Scientist: The target is a DUF1801 domain-containing protein from Nitrospira sp.: MSVADYASRIRSAILETPHVVSHSLGYEDRPPVAGIIKGAATFADGAILHFKDYLQLNPNAIRLKYAYHYVTATGSLIFRYDNARDPAARDLPTYPHHRHSHTGLEASSGPPLSEVLREAAALVKRP

The starting nanobody, numbered sequentially, is: EVQLVESGGGLVQPGGSLRLSCAASGFTLNRDYTIGWVRRAPGKGEELVARINLRDGSTSYADSVKGRFTISADISKNTAYLQMNSLRVEDTAVYYCAKDWGWGGIFVGDFQYWGQGTLVTVSS

A model of the two together, with the target as the first chain:
């Protein structure tokens, strides 16, 4: 799988997500076997899901590093999924995968961006 | 092994100053990285207080610290710094140095490697 193929799947997931009013998506090859994806999806209530993946592409795409953070129009965190080596997450059974929210830090399965887009869409506030 | 080690924390009175250091080891700071300082206090969540893009030297600060804190880096010493002036009780927190993985860190979640933190206590 190429980084372009992965980006095409991400683009499709964004286009299939309700309440997205605009998006940005960029990608970059990091030869011989890596790639970077970054972008954002803006939702109808002004909230923005920012996303970044650092991928190993051989033989299948594996997210070596990722960060998906959903913020209000004013920049307040709604939630964040990431696999950073955050010292606060060290004792979670899913380390390094974790989720941040207003209730704190919790275990996470490390869901794919398509699932996170749907979670963000479900939280869109009606005008 | 990739490590960031913070130092310079401690107890200081309101209005005082501290300089935090973040020494990188196991790797060399280079122009592809962004370095950030994140603080965490009990019951207050987390805040990216400062960041510096090592490629162009551009910086940004949280509104809560703007004008009082200055981030800098010395690539030749493999170290980043946070100069904290006019400290307030509200600045009491554990301060973490963090770096991104070359993807242009803007948000706390963009920072993939973290130090262990250094405690800053501002109290009279």
């Amino acid at each position: 799988m190429s980084v372009a193929d992965y980006a095409s799947r991400i683009r499709s997931a964004i286009l299939e997500t309700p309440h997205v009013v605009s998006h940005s998506l960029g990608y970059e090859d990091r030869p011989p076997v890596a790639g970077i994806i970054k972008g954002a999806a803006t939702f109808a209530d002004g909230a923005i899901l920012h996303f970044k993946d650092y991928l190993q592409l051989n033989p299948n795409a594996i997210r070596l590093k990722y960060a998906y953070h959903y913020v209000t129009a004013t920049g307040s965190l709604i939630f964040r999924y990431d696999n950073a080596r955050d010292p606060a997450a060290r004792d979670l059974p899913t380390y390094p995968h974790h989720r941040h929210s207003h209730t704190g830090l919790e275990a996470s399965s490390g869901p794919p961006l398509s699932e996170v887009l749907r979670e963000a869409a479900a939280l869109v506030k009606r005008p | 092994e990739v490590q960031l080690v913070e130092s310079g924390g401690g107890l200081v009175q309101p209005g005082g100053s501290l300089r935090l250091s973040c020494a990188a080891s196991g790797f060399t700071l280079n122009r592809d990285y962004t370095i950030g300082w994140v603080r965490r206090a009990p019951g207050k969540g987390e805040e990216l207080v400062a960041r510096i893009n090592l490629r162009d030297g551009s910086t940004s600060y949280a509104d809560s610290v703007k004008g009082r804190f200055t981030i800098s880096a010395d690539i030749s010493k493999n170290t980043a710094y946070l100069q904290m002036n006019s400290l307030r009780v509200e600045d009491t927190a554990v301060y973490y140095c963090a770096k991104d993985w070359g993807w242009g860190g803007i948000f706390v979640g963009d920072f993939q490697y973290w130090g262990q933190g250094t405690l800053v206590t501002v109290s009279s």

Colleague: Every structure and outcome here comes from computational prediction, not measurement.

Scientist: In the binder's CDR3 loop, Gly109 grazes target Ala67, Arg80 and Asp82, while Asp110 salt-bridges target Lys52. G109D with D110Y: good idea or bad?

Colleague: Bad idea; predicted binding drops sharply. No reliable pose emerges. Losing the salt bridge or crowding the glycine's site could be responsible.

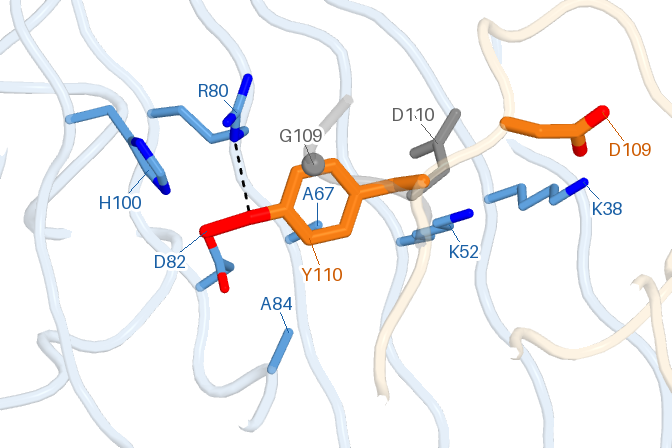
G109D and D110Y near target Lys52, Arg80 and Asp82, with old side chains gray, new ones orange and target residues blue. Throughout, dashed lines are the polar contacts of just the one model drawn; the text follows the consensus of the predictions, so the two can differ.

Scientist: Binder Val108 rests against target Arg80. Is binding preserved with V108D and D110Q?

Colleague: No, it's predicted to fall steeply. The binder's placement becomes uncertain, perhaps because it gives up both valine's packing and the charge facing target Lys52.

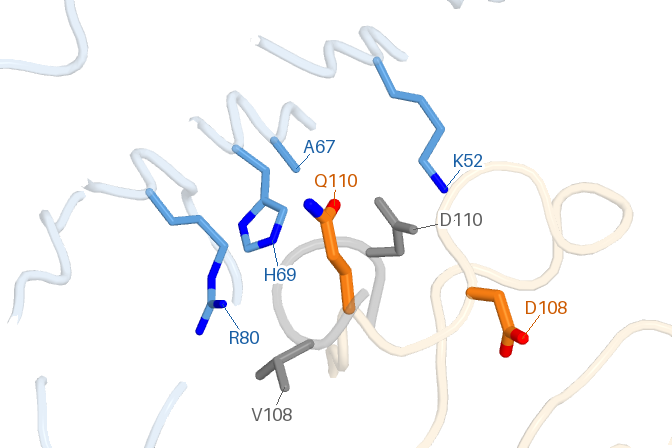
V108D and D110Q with target Lys52 and Arg80.

Scientist: Binder Gln112 touches target Lys65 and Ala84, and its backbone hydrogen-bonds to that of target Arg85. Does Q112L reduce affinity?

Colleague: Yes, predicted affinity falls. Leucine keeps the backbone bond and meets target Lys65 and Asn83, but binder Trp101 and Trp103 lose some packing, suggesting the loop settles differently.

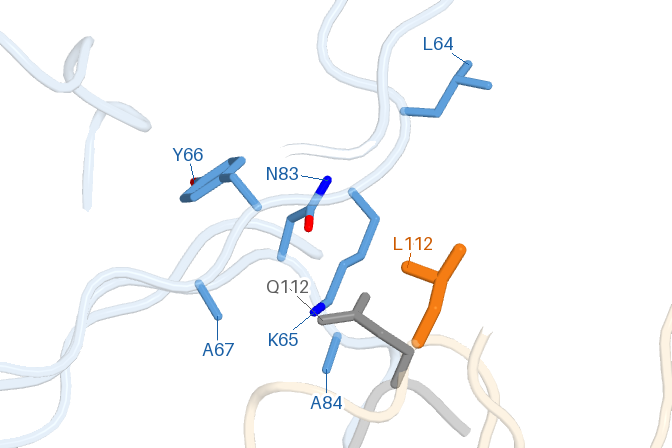
Q112L with target Lys65, Asn83 and Ala84.

Scientist: Binder Gly105 only brushes target Lys52. How about G105R, with V108N at the contact with target Arg80?

Colleague: Modelled binding is far weaker, with no dependable pose. Arginine may be repelled by the lysine, and polar asparagine may replace valine poorly.

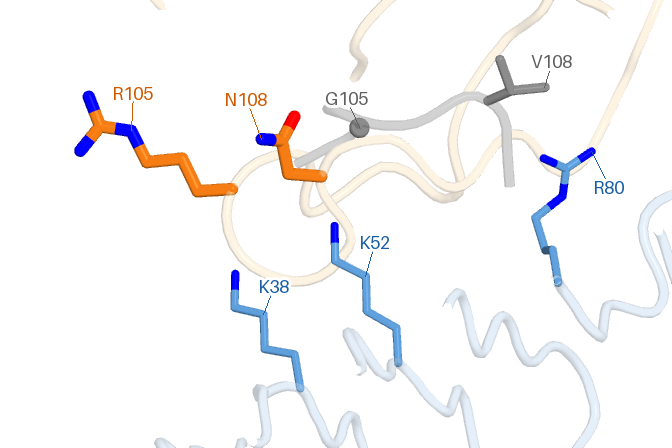
G105R and V108N laid onto the parent's pose, with target Lys38, Lys52 and Arg80.

Scientist: Binder Tyr113 lies against target Arg85. Does binding survive Y113F together with D110G, at the salt bridge?

Colleague: It's predicted to be greatly reduced, and the pose is unresolved. Glycine removes the acid and may loosen the loop, though tyrosine's missing hydroxyl could also matter.

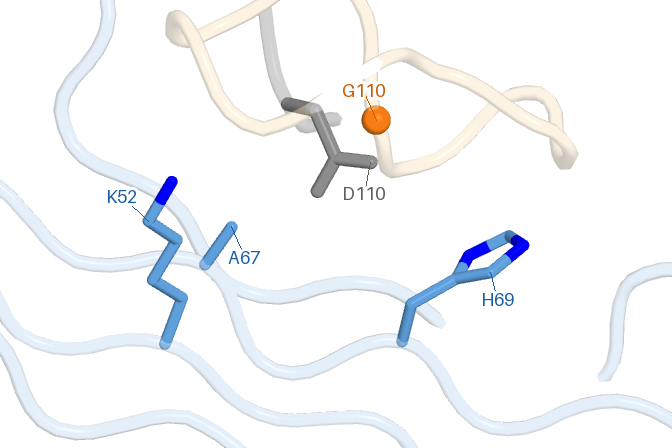
D110G with target Lys52, Ala67 and His69.

Scientist: Binder Trp101 covers target Tyr54, Leu64 and Lys65. Does W101F lower affinity?

Colleague: No, it raises predicted affinity, and this candidate replaces the start as the parent. Phenylalanine still meets Tyr54 and Lys65 but leaves Leu64, so a smaller hydrophobic group may fit more comfortably.

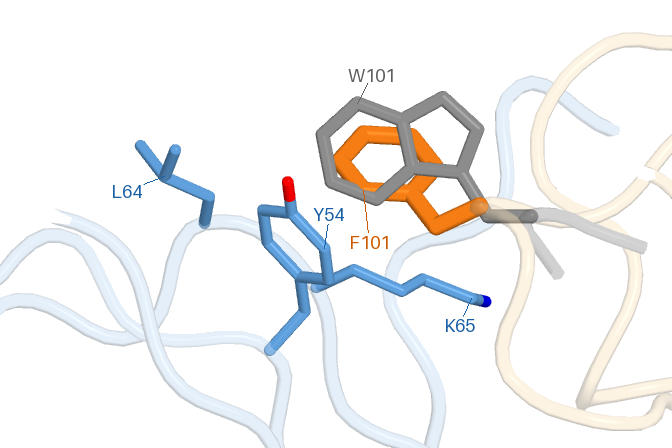
W101F with target Tyr54, Leu64 and Lys65.

Scientist: Binder Phe107 sits against target His50 and His69, while Phe111 skims target Lys65 and Ala84. Is F107W with F111S a good idea?

Colleague: No, computed binding drops heavily, leaving no trustworthy pose. Tryptophan might crowd the histidines, or serine might deprive the loop of internal support.

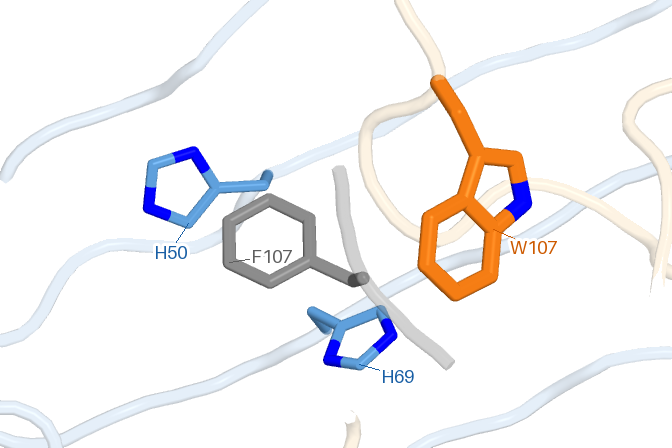
F107W laid onto the parent's pose, with target His50 and His69.

Scientist: Is binding preserved with G105Q alone, at the glycine bordering target Lys52?

Colleague: No, the prediction is weaker binding. Glutamine hardly engages that lysine, while binder Phe101 and Trp103 lose contacts. The loop may need glycine's backbone freedom here.

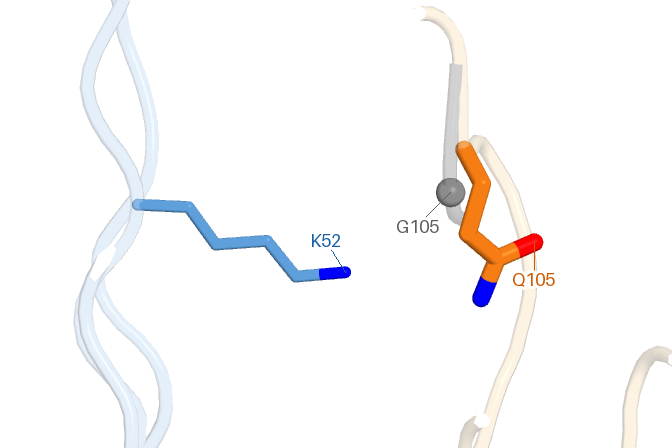
G105Q with target Lys52.

Scientist: Binder Phe101 contacts target Tyr54 and Lys65, and Ile106 scarcely reaches target Lys52. Does F101M with I106E cost affinity?

Colleague: No, predicted affinity rises, and both mutations enter the parent. Flexible methionine keeps the same packing partners, and glutamate forms a salt bridge with Lys52. Either could explain the gain.

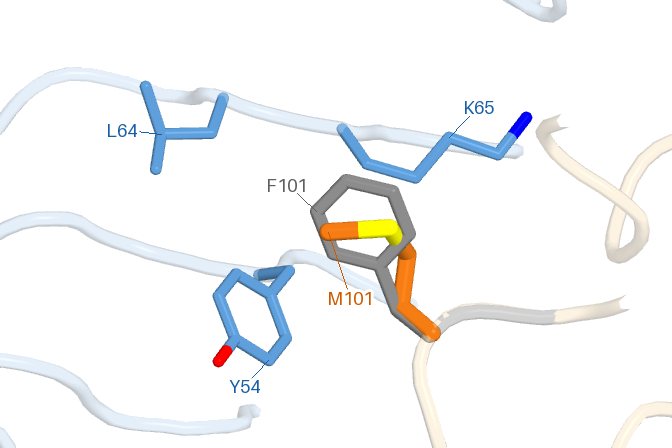
F101M with target Tyr54, Leu64 and Lys65.

Scientist: Binder Gly104 lies at the edge of target Lys52, which binder Asp110 still pairs with. G104M plus D110P: good or bad?

Colleague: Bad; predicted binding falls a long way. The pose shifts, with methionine grazing target Glu28 and Lys38, and proline against target Ala67, Asp82 and Ala84. The lost salt bridge and a stiffer backbone are plausible causes.

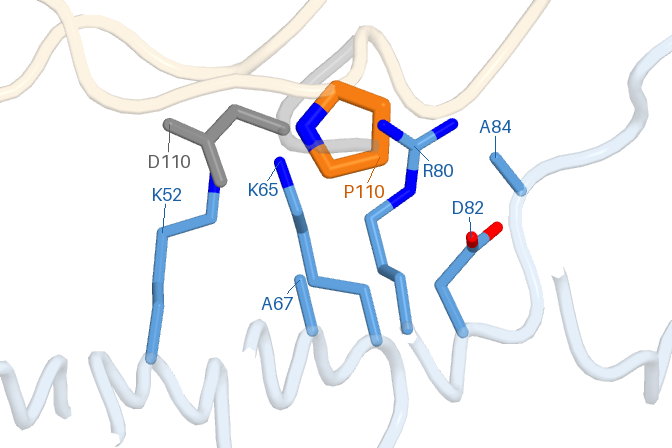
D110P with target Lys52, Ala67, Asp82 and Ala84.

Scientist: Is binding preserved with F107R, at the ring against target His50 and His69, and D110E, opposite target Lys52?

Colleague: Preserved and improved, by prediction, making this the parent. Arginine lies along both histidines and hydrogen-bonds to His50. The longer acid keeps the salt bridge and reaches target Ala67, while binder Gly109 gains a backbone bond to His69. These additions probably outweigh a lost bond from binder Gln116 to target Arg90, though neither mutation can take sole credit.

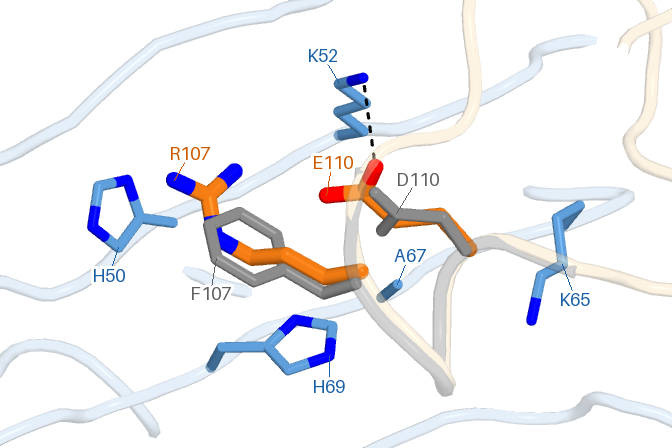
F107R and D110E with target His50, Lys52, Ala67 and His69.

Scientist: Binder Arg107 now bonds to target His50, and Gln112 to target Lys65, Asn83 and Arg85. Does R107Y with Q112D reduce affinity?

Colleague: Yes, modelled affinity drops greatly. Packing and the backbone bond to Arg85 remain, but the other bonds disappear, as does binder Gly109's to target His69. Aspartate may be too short to replace glutamine, despite the attractive lysine nearby.

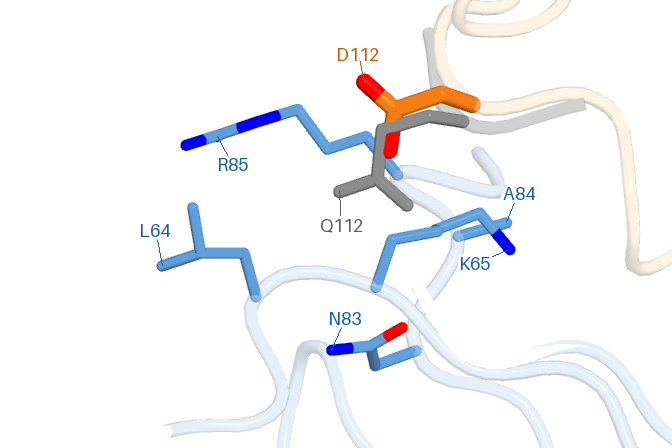
Q112D with target Lys65, Asn83 and Arg85.

Scientist: What about R107F at the target histidines, with V108P where valine meets target Arg80?

Colleague: Predicted binding drops. Phenylalanine retains only target His69, proline scarcely reaches Arg80, and binder Gly109 again loses its bond to His69. Both lost hydrogen bonding and proline's rigidity could contribute.

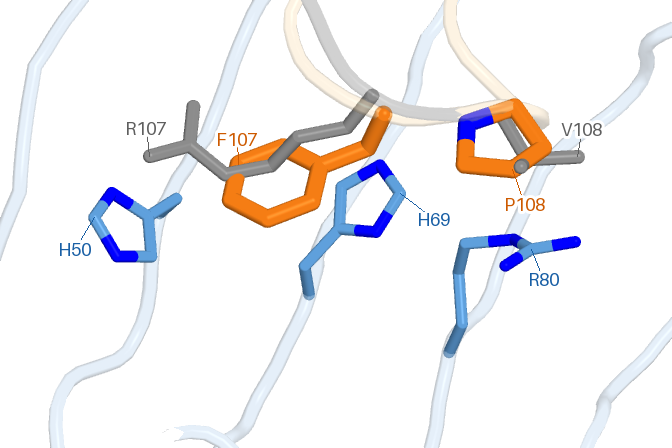
R107F and V108P with target His50, His69 and Arg80.

Scientist: Binder Trp103 spreads across target Ile36, Lys52, Asp53, Tyr54, Lys65 and Tyr66. Is binding preserved with W103D, plus R107K at the target histidines?

Colleague: Yes, essentially preserved in the prediction, so the parent stays. Aspartate packs less widely but salt-bridges Lys52 and Lys65, while the new lysine touches the histidines without a hydrogen bond. Charge pairing, including binder Glu106 with target Lys38, may offset the losses.

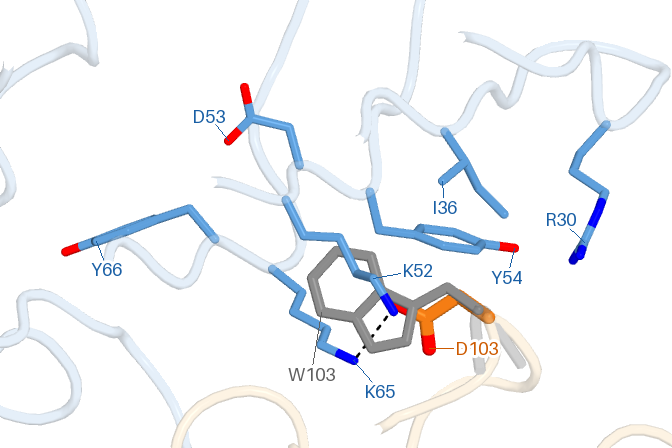
W103D with target Ile36, Lys52, Tyr54 and Lys65.

Scientist: Does W103F alone, on that same broad patch, reduce affinity?

Colleague: No, computed affinity stays about level, and the parent keeps tryptophan. Phenylalanine covers the same residues plus target Ala67, and the backbone bond here moves from target Lys38 to Lys52. A smaller ring apparently suffices.

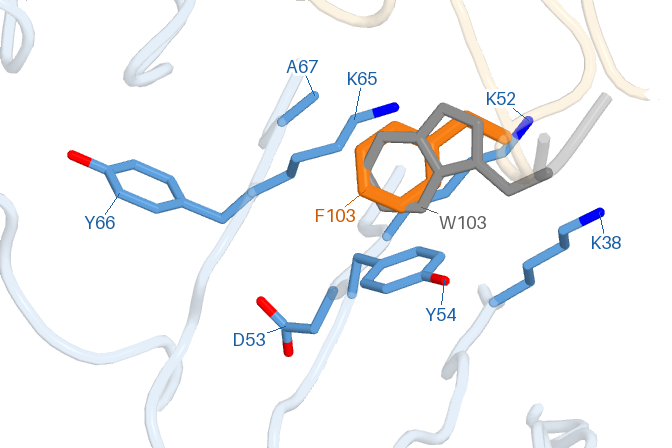
W103F with target Lys38, Lys52, Tyr54 and Ala67.

Scientist: Binder Gly109 bonds through its backbone to target Lys65 and His69. Is G109D with W103F a good idea?

Colleague: No, predicted binding plunges, and no convincing pose remains. Since W103F alone is neutral, G109D is the likely cause. There may be little room for a side chain, especially an acid near target Asp82.

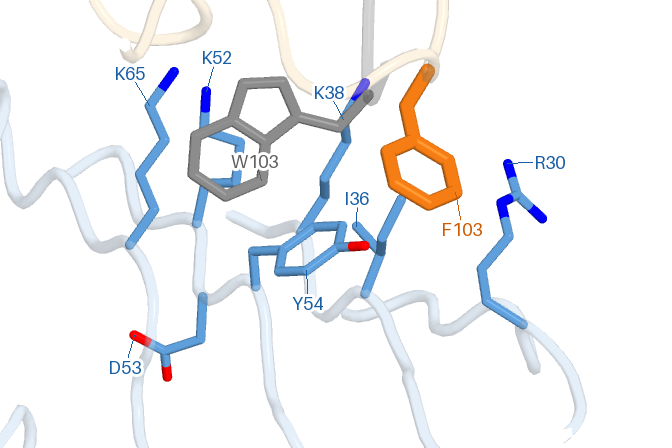
W103F with target Ile36, Lys52, Tyr54 and Lys65.

Scientist: In this parent, binder Glu106 only brushes target Lys52, while Gln112 bonds to target Lys65, Asn83 and Arg85. Does binding hold with E106Y and Q112W?

Colleague: No, it's expected to weaken. Tyrosine stays peripheral. Tryptophan rests against target Lys65 and Ala84 and keeps the Arg85 backbone bond, but glutamine's other hydrogen bonds vanish, which may explain the decline.

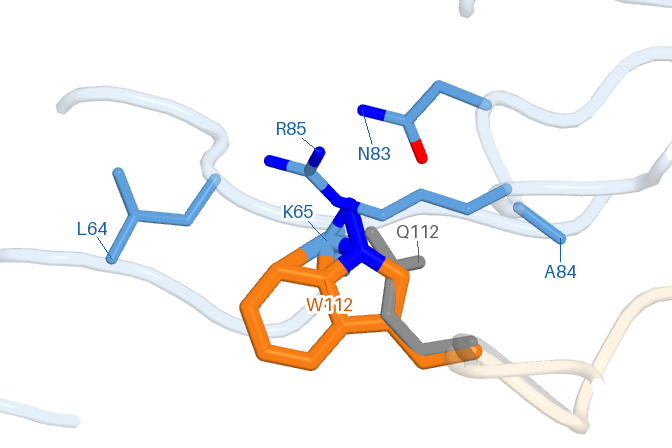
Q112W with target Lys65, Asn83, Ala84 and Arg85.

Scientist: Binder Gly102 makes a backbone bond to target Arg30. Does G102I reduce affinity?

Colleague: Yes, by a large predicted margin. Isoleucine finds no lasting target contact, and neighbouring Met101 and Trp103 lose some of theirs. A branched side chain probably disfavors the loop shape glycine allows.

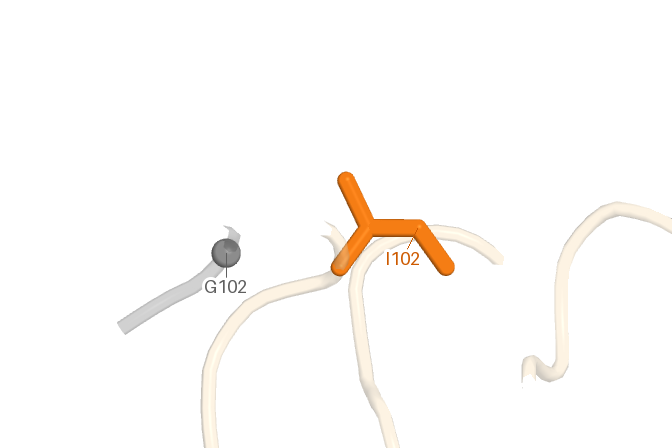
G102I, with no target residue close enough to be drawn.

Scientist: Which candidate comes out best overall?

Colleague: The one carrying W101M, I106E, F107R and D110E. It has a confidently modelled interface and is predicted to bind far better than the start: EVQLVESGGGLVQPGGSLRLSCAASGFTLNRDYTIGWVRRAPGKGEELVARINLRDGSTSYADSVKGRFTISADISKNTAYLQMNSLRVEDTAVYYCAKDMGWGGERVGEFQYWGQGTLVTVSS

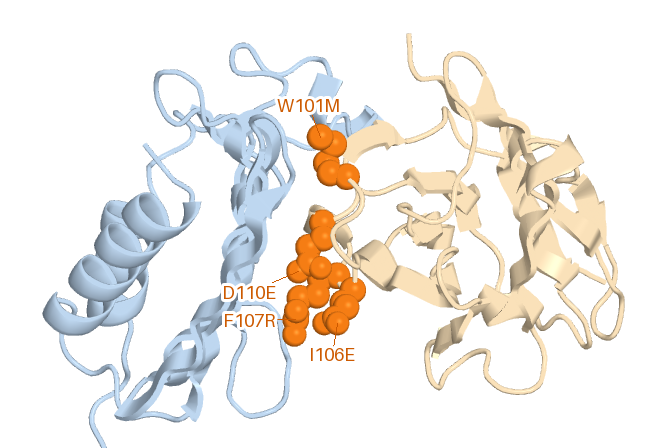
The whole final complex, with the target pale blue, the binder pale orange and side chains that differ from the start as orange spheres.

Scientist: So what does this target want from a binder?

Colleague: The predictions favor a CDR3 that combines packing with polar contacts to the target's lysines and histidines. That means a moderately sized hydrophobic residue at 101 against target Tyr54, arginine at 107 against target His50 and His69, an acid at 110 for target Lys52, and glutamine at 112 for hydrogen bonding. Position 103 accepts tryptophan or phenylalanine, or aspartate alongside R107K. Glutamate suits 106, though its salt bridge comes and goes.

They also favor keeping binder Val108 and the glycines at 102, 105 and 109. Binder Tyr113 on target Arg85, and framework contacts from Arg40, Glu46, Tyr96 and Trp114 around target Arg80, Asp86 and Pro87, complete the interface. Avoid adding bulk at those glycines or removing the charge at 110: every candidate lacking that acid has far weaker predicted binding, although each also carries another mutation.